The target is an ABC transporter substrate-binding protein from Gammaproteobacteria.

Target sequence: SDLLLMTTLIDPRHMLVLGPNCLFQEVLDEYGIVNAWQGETNFWGSTAVSIDRLAMYKEADVICFDHGNSTDMNALMATPLWQAMPFVRAGRFHR

Starting minibinder: SKLEKAIELLQKQAKSLKEVLAGLEKALKENGGSGEEEFEIKKKFKADMAEKNRKKAKEVKAQ

Folding the sequences together gives this model.
């Protein structure tokens, strides 16, 4: 099945990930897409994780809500660490 | 594909969410109240936005 992790960069080392109680879950549900984050979240459906934890998502597509103009995200994407991420190497990262 | 269409819609909704949340914060500041009243306002807002997002997703998918 289709598996999607929804993220946004909050600092050079941390992402906010969105779980099933976030405002965007209704889109995933309509399209039959499974949310890759099933852990605990705050009221708005998010939680912070370190970027190295993203390496565990080997079969998920990953979306980043940064609208293409984040200096921190651009710097992160240029690093060897990011370029080695399984979802990046598989062509499953979406910005 | 369905994934690509969903991602496009998510990106659009994420762009507008920042403005909507700023409006919610302003309304809470202007209408003040107890923490219970603010929580109920946020809860209703979240439910209303989730339903709006659901309706929009159905509309876009049907096109």
């Amino acid at each position: 099945s289709d598996l999607l992790l929804m993220t946004t960069l909050i600092d050079p080392r941390h992402m906010l990930v969105l779980g099933p109680n976030c405002l965007f879950q209704e889109v995933l549900d309509e399209y039959g897409i499974v949310n890759a984050w099933q852990g605990e979240t705050n009221f708005w459906g998010s939680t912070a994780v370190s970027i190295d934890r993203l390496a565990m998502y080997k079969e998920a597509d990953v979306i980043c809500f940064d609208h293409g103009n984040s200096t921190d995200m651009n710097a992160l994407m240029a690093t060897p660490l990011w370029q080695a991420m399984p979802f990046v190497r598989a062509g499953r990262f979406h910005r | 594909s369905k994934l690509e269409k969903a991602i496009e819609l998510l990106q659009k909704q994420a762009k507008s969410l920042k403005e909507v949340l700023a409006g919610l914060e302003k309304a809470l500041k202007e209408n003040g109240g107890s923490g219970e009243e603010e929580f109920e306002i946020k809860k209703k807002f979240k439910a209303d936005m989730a339903e709006k997002n659901r309706k929009k997703a159905k509309e876009v998918k049907a096109q």

All structures and outcomes here come from computational predictions, not measurements, and real binding may differ.

Q: The binder's Gln11 rests against target Ile63, while its Lys43 grazes target Phe43. Should swapping Gln11 to Arg and Lys43 to Arg be avoided?

A: Not necessarily; the prediction is neutral. Arg11 trades the Ile63 contact for a hydrogen bond to the backbone of target Arg95, and Arg43 stays peripheral. The starting design remains the running best.

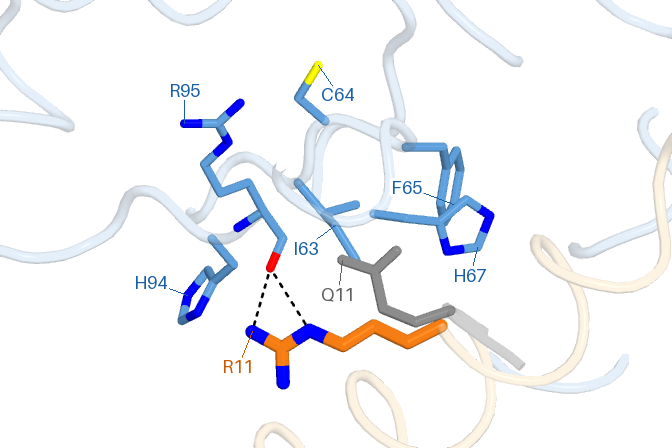
Gln11 to Arg near target Ile63 and Arg95, with the old side chain gray, the new one orange and target residues blue. Each close-up shows one of several predicted models, with close polar atoms joined by dashes; only those that persist from model to model count as bonds in the text.

Q: In the binder's first helix, Leu3 touches target Ile33 and Asp61, and Leu9 touches target Val27. Does swapping Leu3 to Asn and Leu9 to Met make the binder stickier?

A: No, it is predicted to be far less sticky, and cannot be placed reliably on the target. Polar Asn may suit the spot beside Ile33 poorly, but either swap could be responsible.

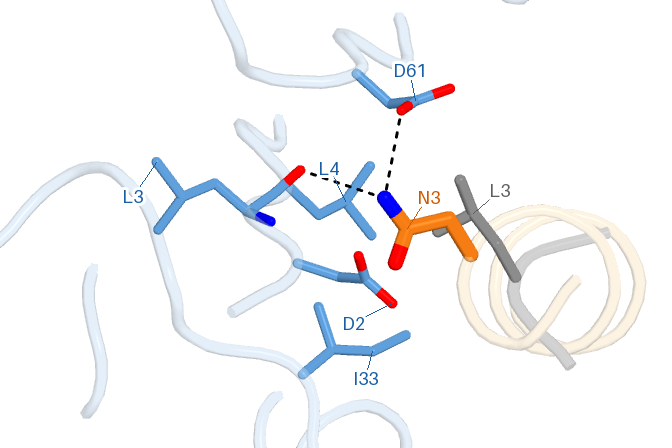
Leu3 to Asn near target Ile33 and Asp61.

Q: Binder Leu10 nestles among target Met6, Phe24, Val27, Leu28 and Phe65, while binder Leu3 meets target Ile33 and Asp61. How's binding affected by Leu3 to Ser with Leu10 to Arg?

A: Very negatively, the prediction says, and no dependable bound arrangement emerges. Burying a charge in that greasy patch is a likely problem, though losing Leu3 may also matter.

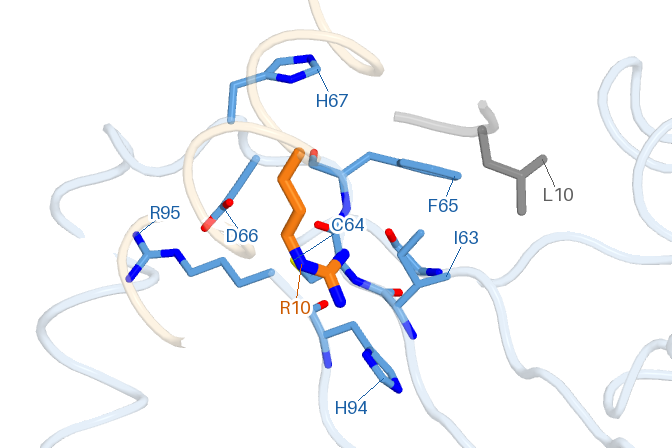
Leu10 to Arg, overlaid on the earlier design's pose, near target Ile63, Phe65 and His94.

Q: Would Gln11 to Arg alone, at the position touching target Ile63, make the binder better?

A: Probably, yes; predicted binding improves, and this becomes the running best. The long Arg side chain again reaches the backbone of target Arg95, plausibly explaining the gain. Lys43 to Arg apparently masked the benefit earlier, though its contacts don't show how.

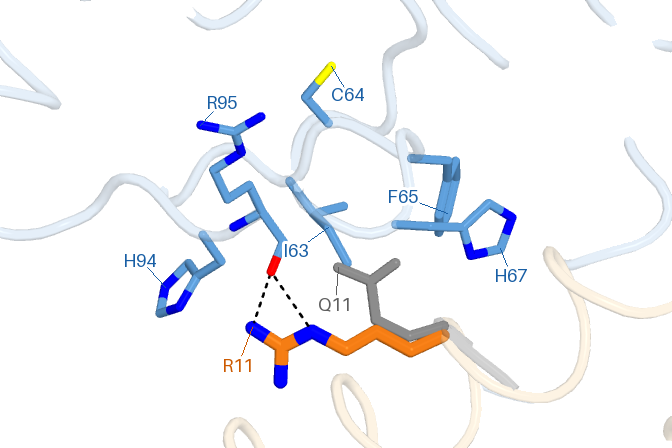
Gln11 to Arg beside target Ile63, His94 and Arg95.

Q: In the running best, Lys2 lies against target Tyr31 and Gln13 against target Phe24. Should Lys2 to Asp with Gln13 to Leu be avoided?

A: No, it boosts predicted binding, and both swaps carry forward. Each position keeps its partner, though binder Lys15 leaves target His67. Leu may suit the Phe24 ring better than polar Gln, but the credit can't be divided.

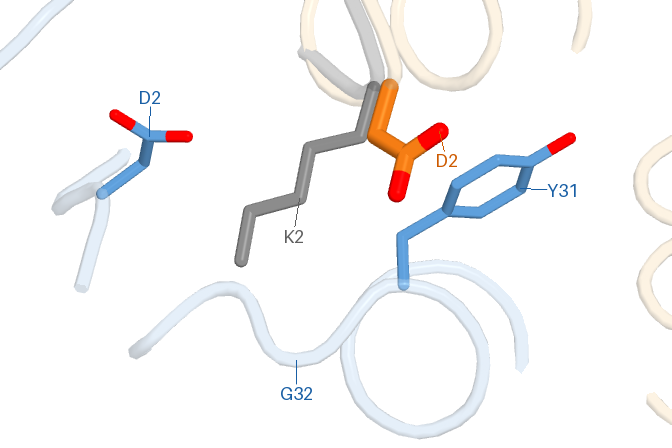
Lys2 to Asp near target Asp2 and Tyr31.

Q: Gly35 and Glu38, in the binder's second helix, make no lasting contact with the target. Does swapping both to Ala make the binder stickier?

A: No, it is modelled as about equally sticky, probably because neither Ala engages the target either. The running best stands.

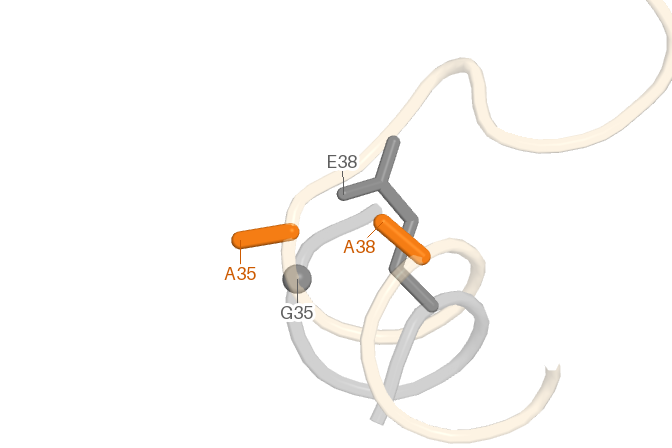
Gly35 to Ala and Glu38 to Ala, with no target residue close enough to draw.

Q: Binder Ala14 sits against target Phe24 and Phe65, and binder Lys42 lies along target Phe43 and Trp44. How's binding affected by Ala14 to Asp with Lys42 to Pro?

A: Negatively, in the prediction. Asp14 gains a hydrogen bond to target His67, but Pro42 loses Trp44, and binder Phe39 comes off Phe43. Proline may distort the helix, and a charge between aromatic rings may be costly.

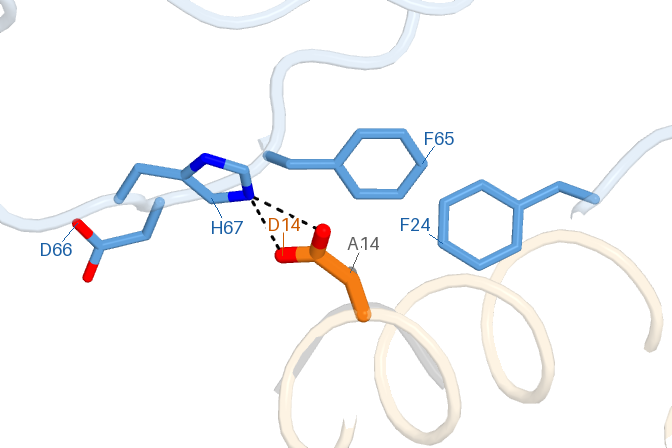
Ala14 to Asp among target Phe24, Phe65 and His67.

Q: Near the binder's end, Lys58 touches target Glu30, while Lys61 contacts and hydrogen-bonds to target Glu30 and Tyr31. Would Lys58 to Leu with Lys61 to Thr make the binder better?

A: Probably not; it looks far worse in the prediction. Leu58 still touches Glu30, but Thr61 keeps only a Tyr31 contact, without the hydrogen bonds. Binder Leu24 also loses target Trp44. Removing two long, positive side chains beside an acidic residue is a plausible cause.

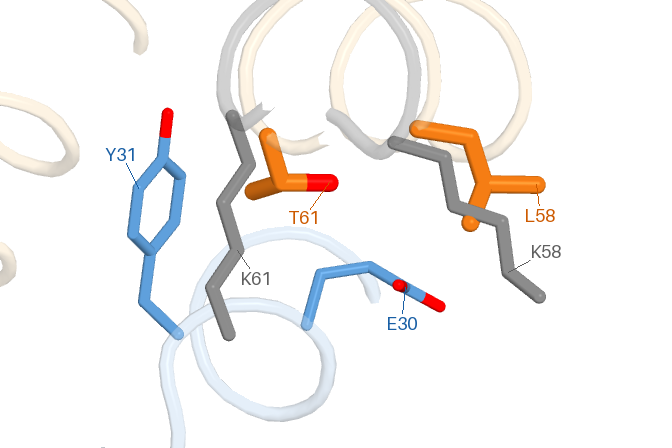
Lys58 to Leu and Lys61 to Thr beside target Glu30 and Tyr31.

Q: Binder Lys5 leans on target Tyr31. Should Lys5 to Gln be avoided?

A: Not necessarily; the expected effect is neutral. Gln leans on the same ring, suggesting this contact doesn't need a charge. The running best is unchanged.

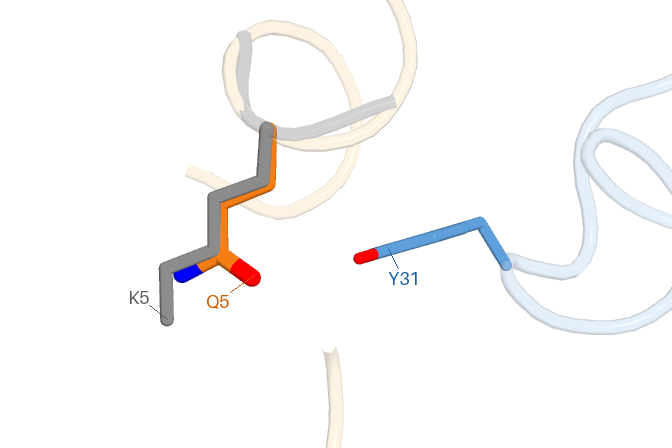
Lys5 to Gln beside target Tyr31.

Q: Binder Ala50 skims target Leu23 and Glu26, and binder Arg54 rests on that same Glu26. Does Ala50 to Asn with Arg54 to Tyr make the binder stickier?

A: No, it is predicted to be less sticky. Asn50 makes only glancing contacts, and Tyr54 still meets Glu26, so the contacts leave the drop unexplained.

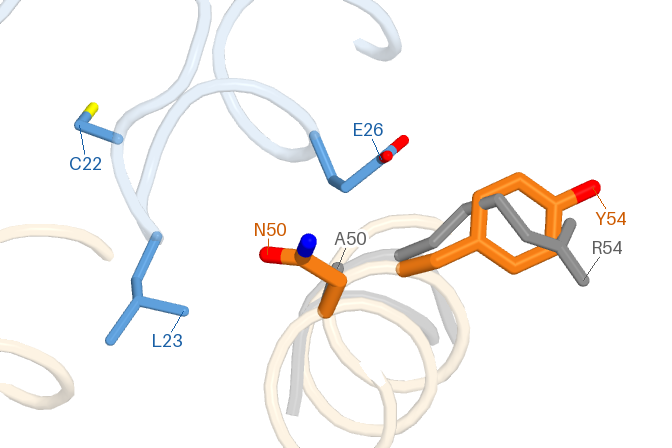
Ala50 to Asn and Arg54 to Tyr near target Cys22, Leu23 and Glu26.

Q: Binder Arg11 hydrogen-bonds to the backbone of target Arg95, and binder Phe39 touches target Phe43. How's binding affected by Arg11 to Phe with Phe39 to Arg?

A: It isn't, really, by prediction. Phe11 gives up the hydrogen bond but spreads across target Ile63, Phe65, His94 and Arg95, while Arg39 finds no stable partner. Gains and losses may cancel, and neither swap is kept.

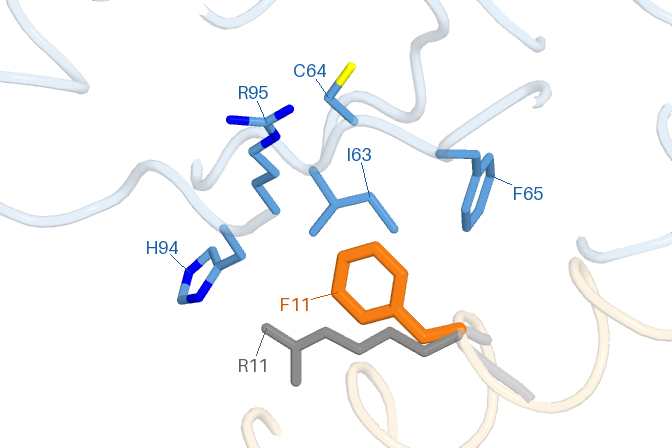
Arg11 to Phe near target Ile63, Phe65, His94 and Arg95.

Q: Binder Leu10 fills the hydrophobic patch around target Phe24 and Leu28, and binder Phe45 rests on target Trp44. Would Leu10 to Gly with Phe45 to Leu make the binder better?

A: Probably not; predicted binding is far worse. Gly10 only brushes target Phe24 and Phe65, and Leu45 hardly reaches Trp44. Both swaps shed nonpolar contact, and glycine may also loosen the helix. New contacts from neighbouring binder residues apparently can't compensate.

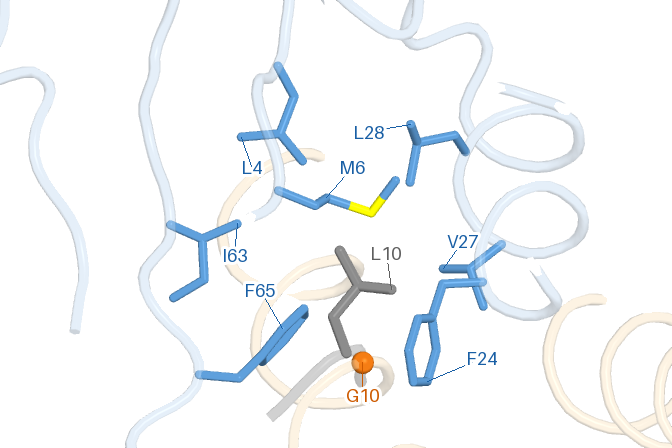
Leu10 to Gly among target Met6, Phe24, Val27, Leu28 and Phe65.

Q: Should Arg11 to Lys, at the binder's hydrogen bond to target Arg95, be avoided?

A: Not necessarily; it is computed to be neutral. Lys keeps that backbone bond and also touches target Ile63, so another long hydrogen-bond donor seems to serve. Arg11 stays.

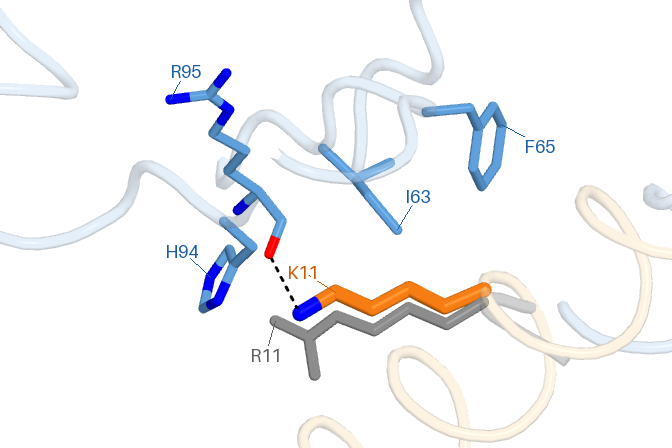
Arg11 to Lys near target Ile63 and Arg95.

Q: Binder Lys5 touches target Tyr31, and binder Arg54 touches target Glu26. Does swapping both to Leu make the binder stickier?

A: No, it is expected to be about equally sticky, and the running best holds. Both leucines keep those partners, and binder Ala57 gains a backbone hydrogen bond to Tyr31. A positive charge at position 54 seems dispensable.

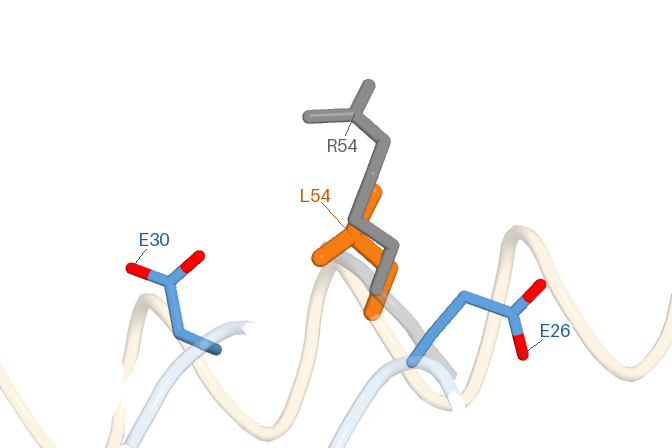
Arg54 to Leu near target Glu26 and Glu30.

Q: Binder Lys5 sits on target Tyr31, whereas binder Val20 has no consistent target contact. How's binding affected by Lys5 to Gln with Val20 to Ala?

A: Positively, in the prediction, making this the running best. Gln5 keeps Tyr31, and Ala20 stays off the target. Elsewhere, binder Lys58 gains a salt bridge to target Glu30, and binder Ala14 loses target Phe24. Since Lys5 to Gln alone is neutral, the gain points to Ala20 or the pairing, perhaps through a shift in how the helices settle.

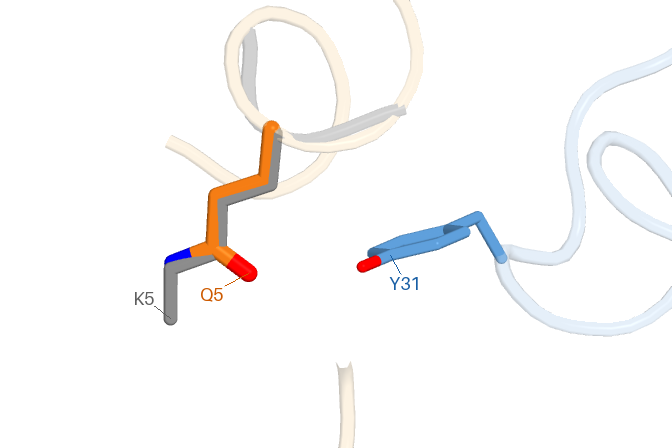
Lys5 to Gln next to target Tyr31.

Q: Binder Ala6 tucks against target Tyr31, and binder Phe39 against target Phe43. Would Ala6 to Arg with Phe39 to Asp make the binder better?

A: Probably not; it is predicted to be far worse. Arg6 forms a salt bridge with target Asp2 and touches target Tyr31 and Ile33, but the binder's Asp2 and Gln5 lose Tyr31, and Asp39 disengages. Bulky Arg may crowd its neighbours, though Asp39 could share the blame.

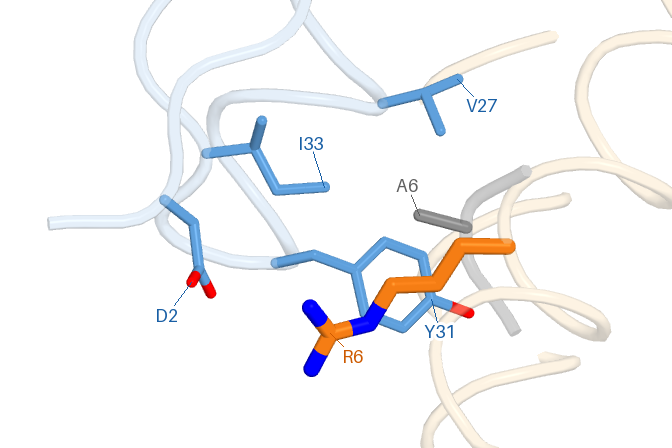
Ala6 to Arg near target Asp2, Tyr31 and Ile33.

The overall best design carries Lys2 to Asp, Lys5 to Gln, Gln11 to Arg, Gln13 to Leu and Val20 to Ala. It is predicted to bind far better than the start, with a confidently modelled interface.

Final sequence: SDLEQAIELLRKLAKSLKEALAGLEKALKENGGSGEEEFEIKKKFKADMAEKNRKKAKEVKAQ

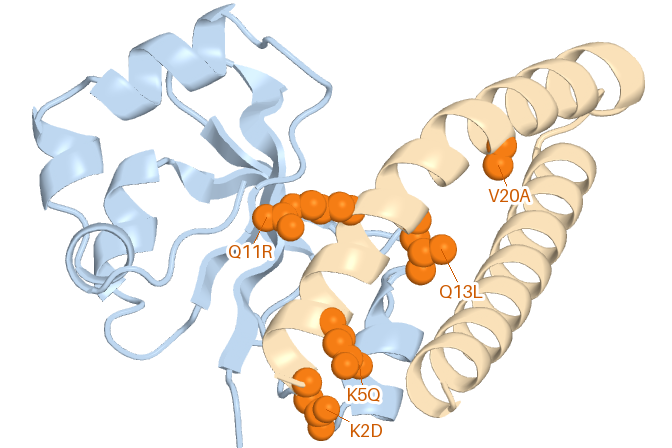
The final complex, with the target pale blue, the binder pale orange and side chains that differ from the start as orange spheres.

So what does this target want? Along the binder's first helix, the predictions favor a nonpolar face: Leu10 in the patch formed by target Met6, Phe24, Val27, Leu28 and Phe65, accompanied by leucines at 3, 9, 13 and 17 and small alanines at 6 and 14. Position 11 suits Arg or Lys reaching the backbone of target Arg95, with Phe a possible alternative. Away from the interface, Ala is favored at 20, at least alongside Gln5.

On the second helix, they favor keeping Lys42, Phe45 and Lys46 against the target's Phe43 and Trp44 patch, and Lys58 and Lys61 beside target Glu30. Binder positions 5, 35 and 38 look tolerant.

The warnings all come from paired swaps, so individual blame is uncertain. Still, the predictions argue against charging or emptying binder position 10, putting small polar residues at 3, adding bulk or charge at 6 and 14, placing proline within the second helix, and replacing Lys58 and Lys61 together.